# Substitutions in a minibinder against a DUF2288 domain-containing protein

Target, a DUF2288 domain-containing protein from Pseudomonadota: MTTPSDILRAKLNLETAQLPWPELERHFARGNVIKVAVGVDLIDAALHIAENDAATVEAWLADGRIARAELADAEDWHARQPMFWAVVVAPWVLVQEVLKQLDS

Starting minibinder, 90 residues: SAEELLRRILESPEVRRAFAEYARAQVEAYEAGDPNPRRSSPYQVPLKEFHEAALEELGASEEEVLMVLALSYGSGREYEFAKRFLEENR

In silico complex, binder last:
């Protein structure tokens, strides 16, 4: 059966957009950027934050599945100019670098 | 309900086509071994087109469209849902 969480996942997924580093930079300057590790579903992270699942958010911060973006990240991103998948869970902007499509 | 809205969507060729492209992109990404199939343009473009078509062609509300999209999340088996839809709605 469809649950409120399933509906929220769909909403967050629909609201995901690509943005370049210069657009993300202003959110970083405010301290509002959360990076989501490779292999972690961006929308799962957004959902736990949006639902105030403090236990999961704290655990994921502790094990590095999510992290506040730091100056070193901004310096790396400035140098490389990646694109990001981004979704807003106010006041946070959660991001994951756009990876090249896998070639076989 | 989500099932009733899906049935309405299947009656509109334009909206059904957009939803089918969304489902096709999902199946193709999973079968190609994409580590994040929901984070690609082949998936995101048809998802947004379905959303627009449902609102414009059927007059669906945002909430109704989200309920239909949630069917794929609610199963926990997104790939199997998309495959079944494509087979049943050629």
């Amino acid at each position: 059966m469809t649950t409120p969480s399933d509906i929220l996942r769909a909403k967050l997924n629909l609201e995901t957009a690509q943005l370049p580093w210069p657009e993300l930079e202003r959110h970083f300057a405010r301290g509002n950027v959360i990076k989501v590790a490779v292999g972690v579903d961006l929308i799962d992270a957004a959902l736990h934050i949006a639902e105030n699942d403090a236990a999961t958010v704290e655990a994921w911060l502790a094990d590095g599945r999510i992290a506040r973006a730091e100056l070193a990240d901004a310096e790396d991103w400035h140098a490389r100019q990646p694109m990001f998948w981004a979704v807003v869970v106010a006041p946070w902007v959660l991001v994951q670098e756009v990876l090249k499509q896998l070639d076989s | 309900s989500a099932e009733e809205l899906l049935r309405r969507i299947l009656e509109s060729p334009e909206v059904r086509r957009a939803f089918a492209e969304y489902a096709r992109a999902q199946v193709e990404a999973y079968e190609a071994g994409d580590p994040n199939p929901r984070r690609s343009s082949p998936y995101q473009v048809p998802l947004k087109e379905f959303h627009e078509a449902a609102l414009e062609e059927l007059g669906a509300s945002e909430e109704e469209v989200l309920m239909v999209l949630a069917l794929s999340y609610g199963s926990g088996r997104e790939y199997e849902f998309a495959k079944r839809f494509l087979e049943e709605n050629r």

The site centered on a helical stretch of the target from D6 to L14, which met binder helices 3 and 4. Beside it, a binder loop reached target T16, L42, I43, W85, Q96 and L102. All structures and binding changes here were computed predictions, not experimental observations.

## 1. R39L/E52Q/S72P

Predicted affinity after R39L/E52Q/S72P stood above that of the starting design, and this mutant became the parent sequence. In the binder loop, R39 had hydrogen-bonded to target N13 and lain against T16, L42, I43 and W85. Leucine kept the L42 and W85 contacts and the backbone hydrogen bond to W85, plausibly suiting this nonpolar patch.

Binder positions 52 (helix 3) and 72 (helix 4) had no stable target contact before or after, although helix 4 gained contacts with target M1, D6 and I7. No single substitution could be credited.

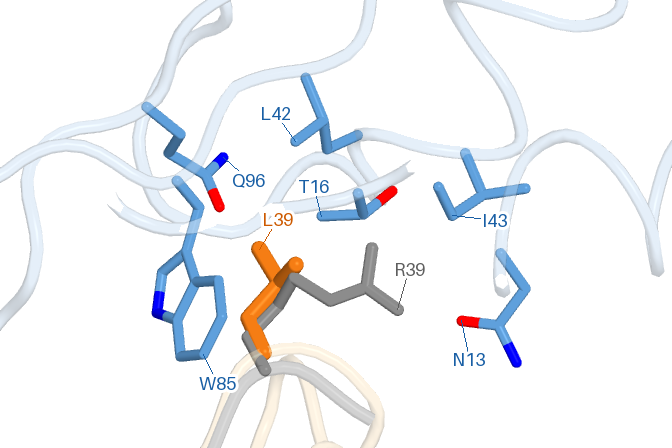
R39L, with the old side chain in gray, the new one in orange, and target residues including N13, L42 and W85 in blue. Dashes in these pictures mark polar contacts in a single prediction; the text follows the consensus of the predictions, so the two can differ.

## 2. H51V

Swapping in H51V left a weaker predicted binder than the parent sequence. Both side chains touched target L14 from helix 3, but binder L47 lost target N13, and binder G74 lost its backbone hydrogen bond to target M1. Binder N36 gained a bond to target Q96. The smaller, β-branched valine may have changed how the helix sat.

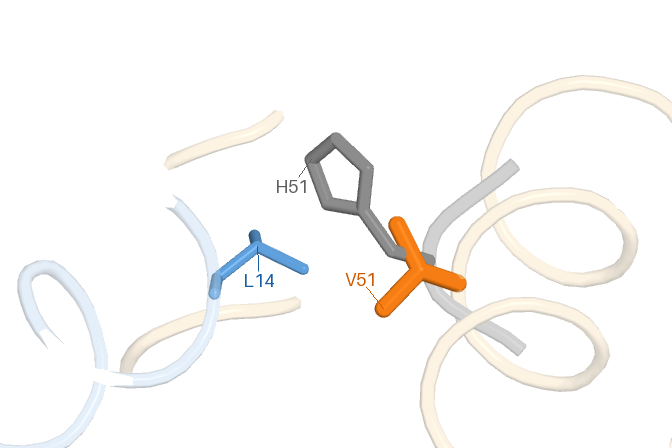
H51V beside target L14.

## 3. E62D

The computed effect of E62D on binding was unfavorable. E62, in binder helix 4, had only grazed target L14, and the mutant could not be placed reliably on the target. Aspartate is shorter and generally less suited to helices, but so marginal a contact did not explain the loss.

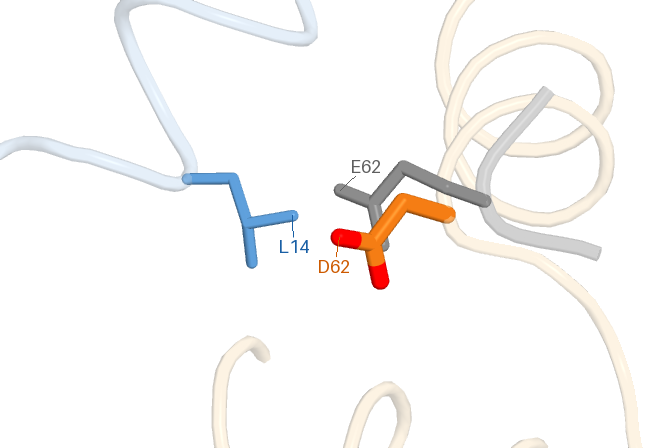
E62D near target L14.

## 4. R38E/L39F/L66E

Next to the parent sequence, the R38E/L39F/L66E mutant was predicted to bind far worse, with no dependable binding geometry. Binder R38 had formed a salt bridge with target D41, despite lying near the positive R9. L39 had rested on target L42 and W85, and L66, in helix 4, on A10 and K11. Repulsion from D41, crowding by phenylalanine or a charge replacing nonpolar packing could each have contributed.

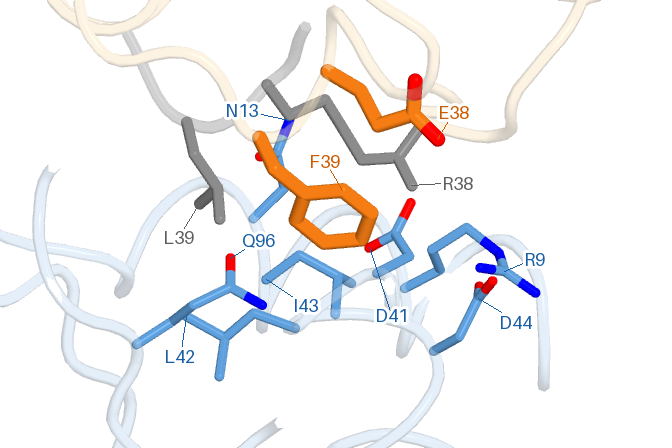
L39F and R38E laid onto the parent's pose, with target residues including R9, D41 and L42.

## 5. K48R

K48R weakened the modelled interaction. From binder helix 3, lysine had donated a hydrogen bond to the backbone of target T16, whereas the mutant's placement was uncertain. Since the charge was conserved, the site may have favored lysine's compact amino group over a broad guanidinium.

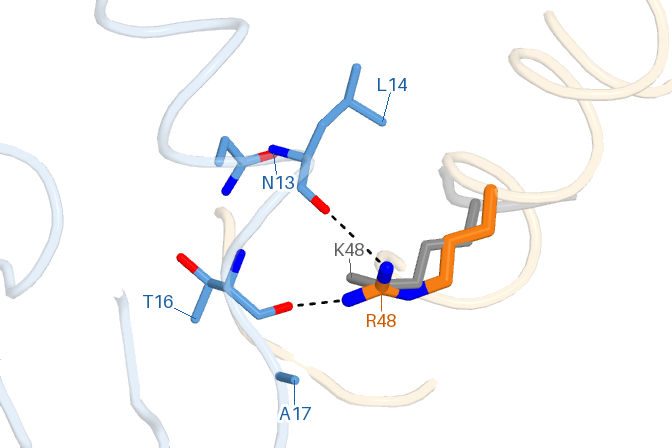
K48R with target N13, L14, T16 and A17.

## 6. L69M

With L69M, the complex was expected to form less readily. Either side chain reached target L14 from binder helix 4. Binder L39 added contacts with target T16 and I43, and binder S41 bonded to target Q18, while the backbone bond from binder G74 to target M1 disappeared. These changes offered no clear explanation, and added contacts did not guarantee a better prediction.

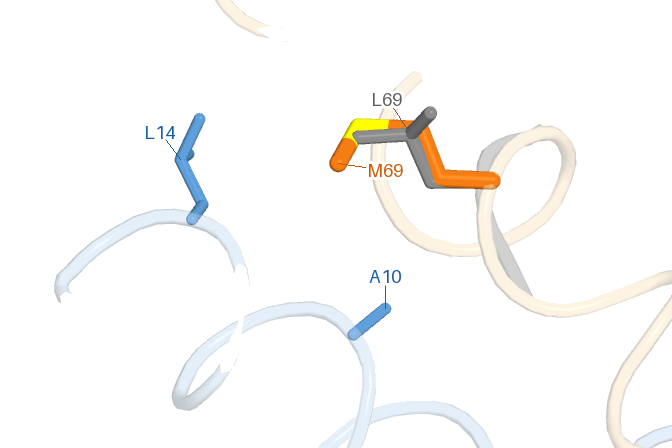
L69M with target A10 and L14.

## 7. A70L

Predicted affinity after A70L fell far below that of the parent sequence. The alanine, in binder helix 4, had sat against target D6 and I7, and no reliable arrangement emerged with leucine. The helices probably approached too closely here to admit the larger side chain.

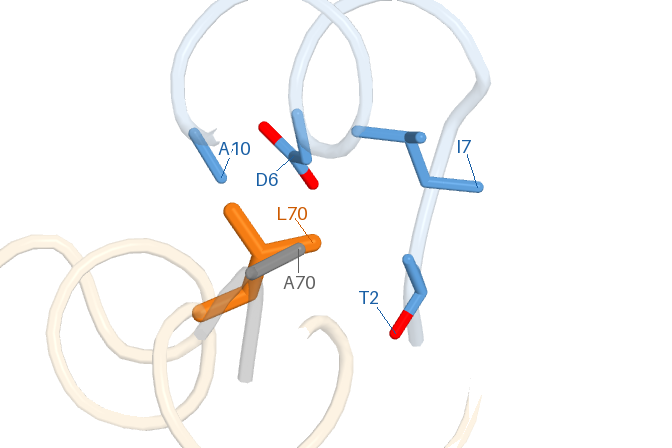
A70L with target T2, D6, I7 and A10.

## 8. D34N/A60L

Swapping in D34N/A60L gave a stronger predicted binder, which became the parent sequence. Both positions lay in binder loops. D34 had made no lasting target contact, while N34 brushed target L102; position 60 stayed off the interface.

Binder P35 also settled against L102, and binder S41 hydrogen-bonded to target D103, although the G74 bond to target M1 was lost. Removing a negative charge may have eased the approach of the target's acidic tail, but neither substitution was tested alone.

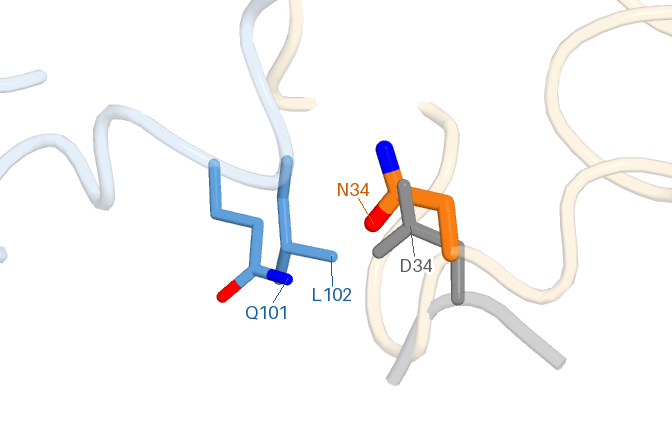
D34N near target Q101 and L102.

## 9. Q26E

The computed effect of Q26E was favorable, and it was carried forward. Neither residue at this helix 2 position engaged the target steadily. Binder R38 no longer lay close to target R9, and binder P35 lost its contact with target L102. Relief of repulsion between the arginines was a possible indirect cause.

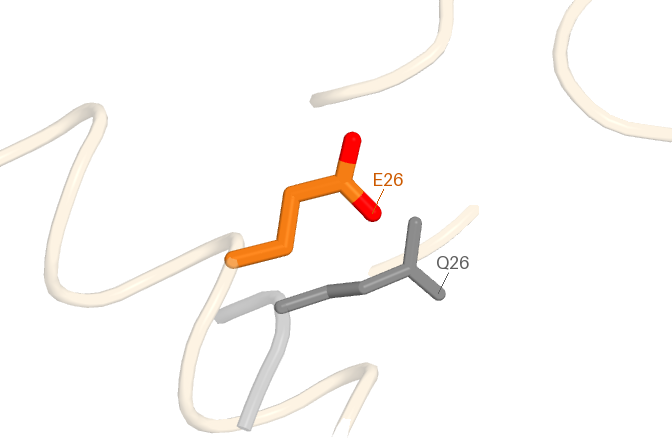
Q26E, with no target residue close enough to draw.

## 10. L39M/L69I

Next to the parent sequence, the L39M/L69I mutant was predicted to bind about equally well, and it was not kept. Methionine retained target L42 and W85 and added T16, I43 and a backbone bond to W85. Binder position 69 switched from target L14 to A10.

Binder Y73 gained a hydrogen bond to target N13 as Y43 and Q44 lost theirs, and the salt bridge from binder R38 to target D41 broke. Gains and losses may have cancelled.

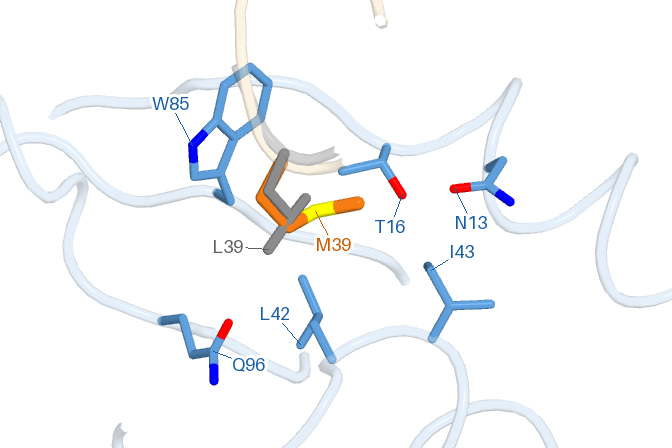
L39M with target residues including T16, L42, I43 and W85.

## 11. S61T

S61T left the modelled interaction essentially unchanged, so the parent sequence stayed. This binder loop position had no persistent target contact with either side chain. Binder R38 again lost its salt bridge to target D41, suggesting that the pairing was dispensable.

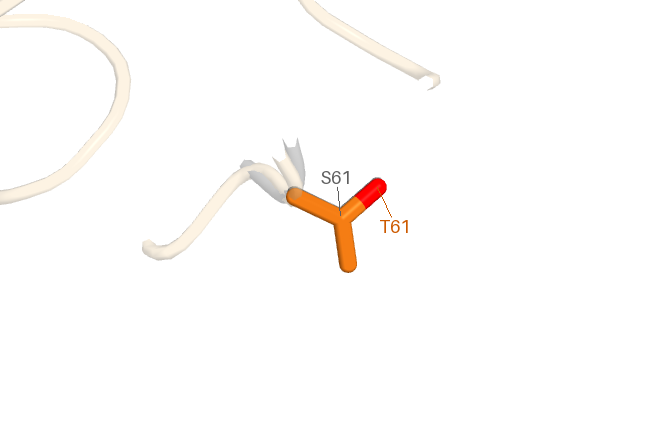
S61T, with no target residue within drawing range.

## 12. L39P/K48V/M67E

With L39P/K48V/M67E, the complex was expected to form far less readily, and its geometry was unresolved. In the parent, L39 had contacted target L42 and W85, K48 had bonded to the backbone of L14 and T16, and M67 had skimmed I7. Proline restricts a loop, valine has no side-chain hydrogen bond donor, and glutamate poorly matches isoleucine. Any of these could have mattered.

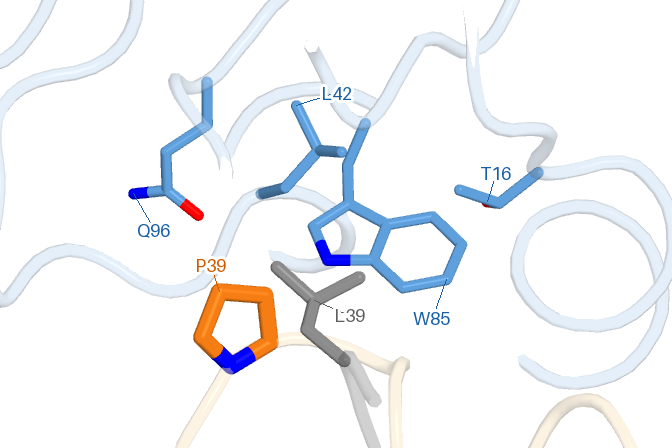
L39P with target T16, L42, W85 and Q96.

## 13. N34R/L39P/S41A

Predicted affinity after N34R/L39P/S41A stood far below that of the parent sequence. Binder position 34 let go of target L102, and position 39 of L42 and W85. In helix 3, S41A lost the hydrogen bonds to target D103, leaving a glancing contact with W85. Both mutants containing P39 fared badly, which cast suspicion on proline without isolating it.

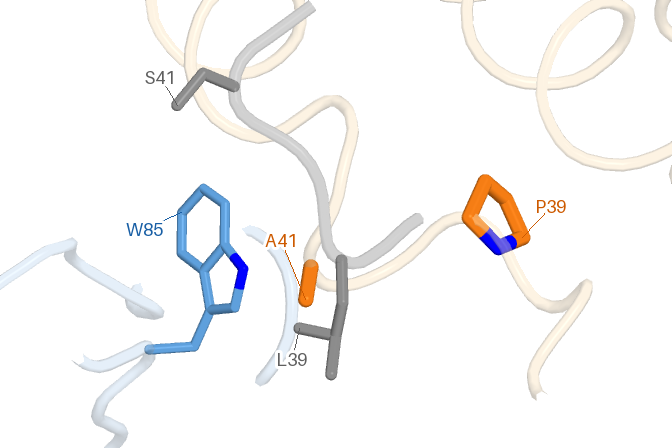
L39P and S41A near target W85, with the old binder laid onto the new pose.

## 14. Y22M

Y22M strengthened the modelled interaction and joined the parent sequence. Position 22, in binder helix 2, had no regular target contact in either form. Binder R38 traded its salt bridge with target D41 for a backbone hydrogen bond to N13, while binder Y43 lost its bond to N13. Binder L39 and K48 gained packing against target T16 and L14, respectively. The substitution perhaps acted by adjusting the binder's own fold.

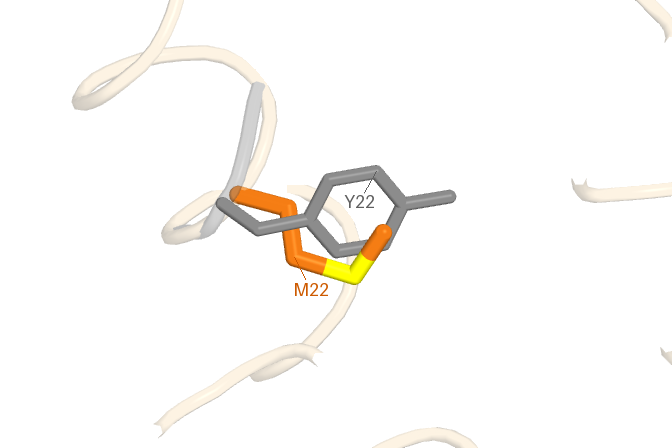
Y22M, with no target residue near enough to show.

## 15. N34E/A70L

Swapping in N34E/A70L left a far weaker predicted binder that could not be positioned with confidence. Binder N34 had lain against target L102 and bonded to its backbone, while A70 had fitted against D6 and I7. A70L alone had been very damaging in an earlier parent and may have sufficed here, so the effect of glutamate remained unknown.

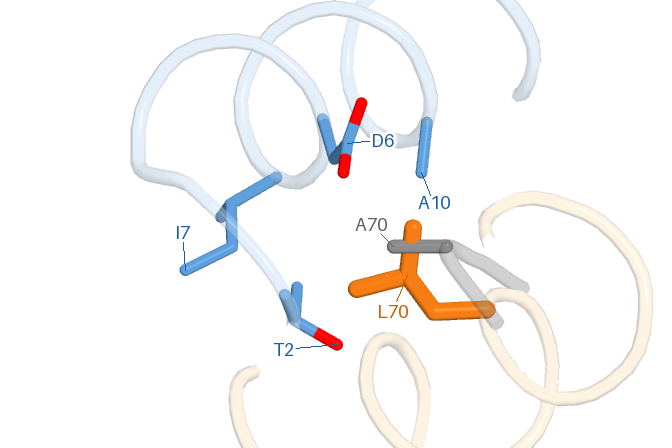
A70L beside target T2, D6, I7 and A10.

## 16. N36P

The computed effect of N36P was strongly unfavorable. In the binder loop, N36 had touched target D41 and hydrogen-bonded to Q96; proline did neither. Binder R38 exchanged its backbone bond to target N13 for packing, L39 lost target T16, and S41 lost a bond to target Q18. Proline probably distorted the loop as well as removing a useful amide.

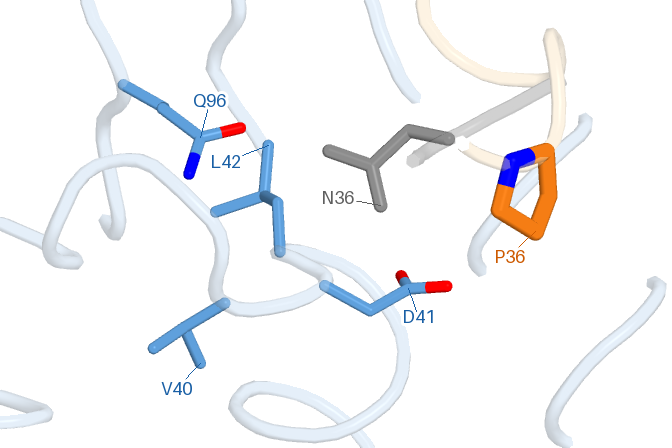
N36P with target V40, D41, L42 and Q96.

## The final design and what the target favored

The best design was mutant 14: SAEELLRRILESPEVRRAFAEMARAEVEAYEAGNPNPRLSSPYQVPLKEFHQAALEELGLSEEEVLMVLALPYGSGREYEFAKRFLEENR

It carried Y22M/Q26E/D34N/R39L/E52Q/A60L/S72P and was predicted to bind far better than the start, with a confidently modelled interface.

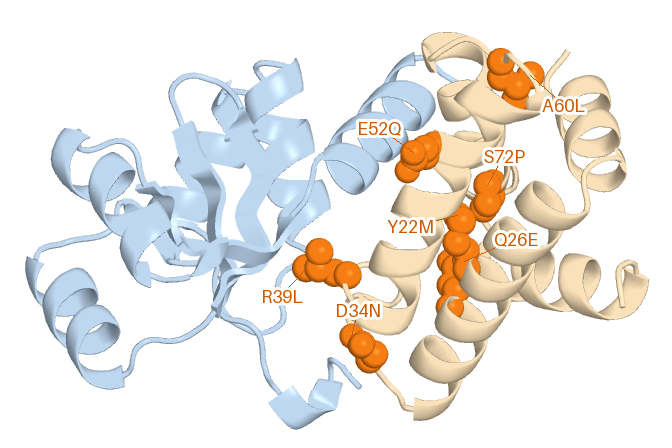
The final complex, with the target in pale blue, the binder in pale orange, and side chains that differ from the start as orange spheres.

Along the target helix, the predictions favored a small alanine at binder position 70, with packing from L47, H51, L66, M67 and Y73, and lysine at 48 to bond with the target backbone. At target L42 and W85, they favored leucine at binder position 39, with methionine apparently tolerated. Neutral polar binder residues supplied the surrounding hydrogen bonds: N34 to target L102, N36 to Q96, S41 to Q18 and D103, and Q44 to N13. Away from the interface, binder M22 and E26 improved predicted binding.

The predictions argued most strongly against leucine at 70 and proline at 36, and also against H51V, K48R, E62D and L69M. Proline at 39 and glutamate at 66 or 67 appeared only in combinations that fared poorly, so the case for avoiding them was less certain.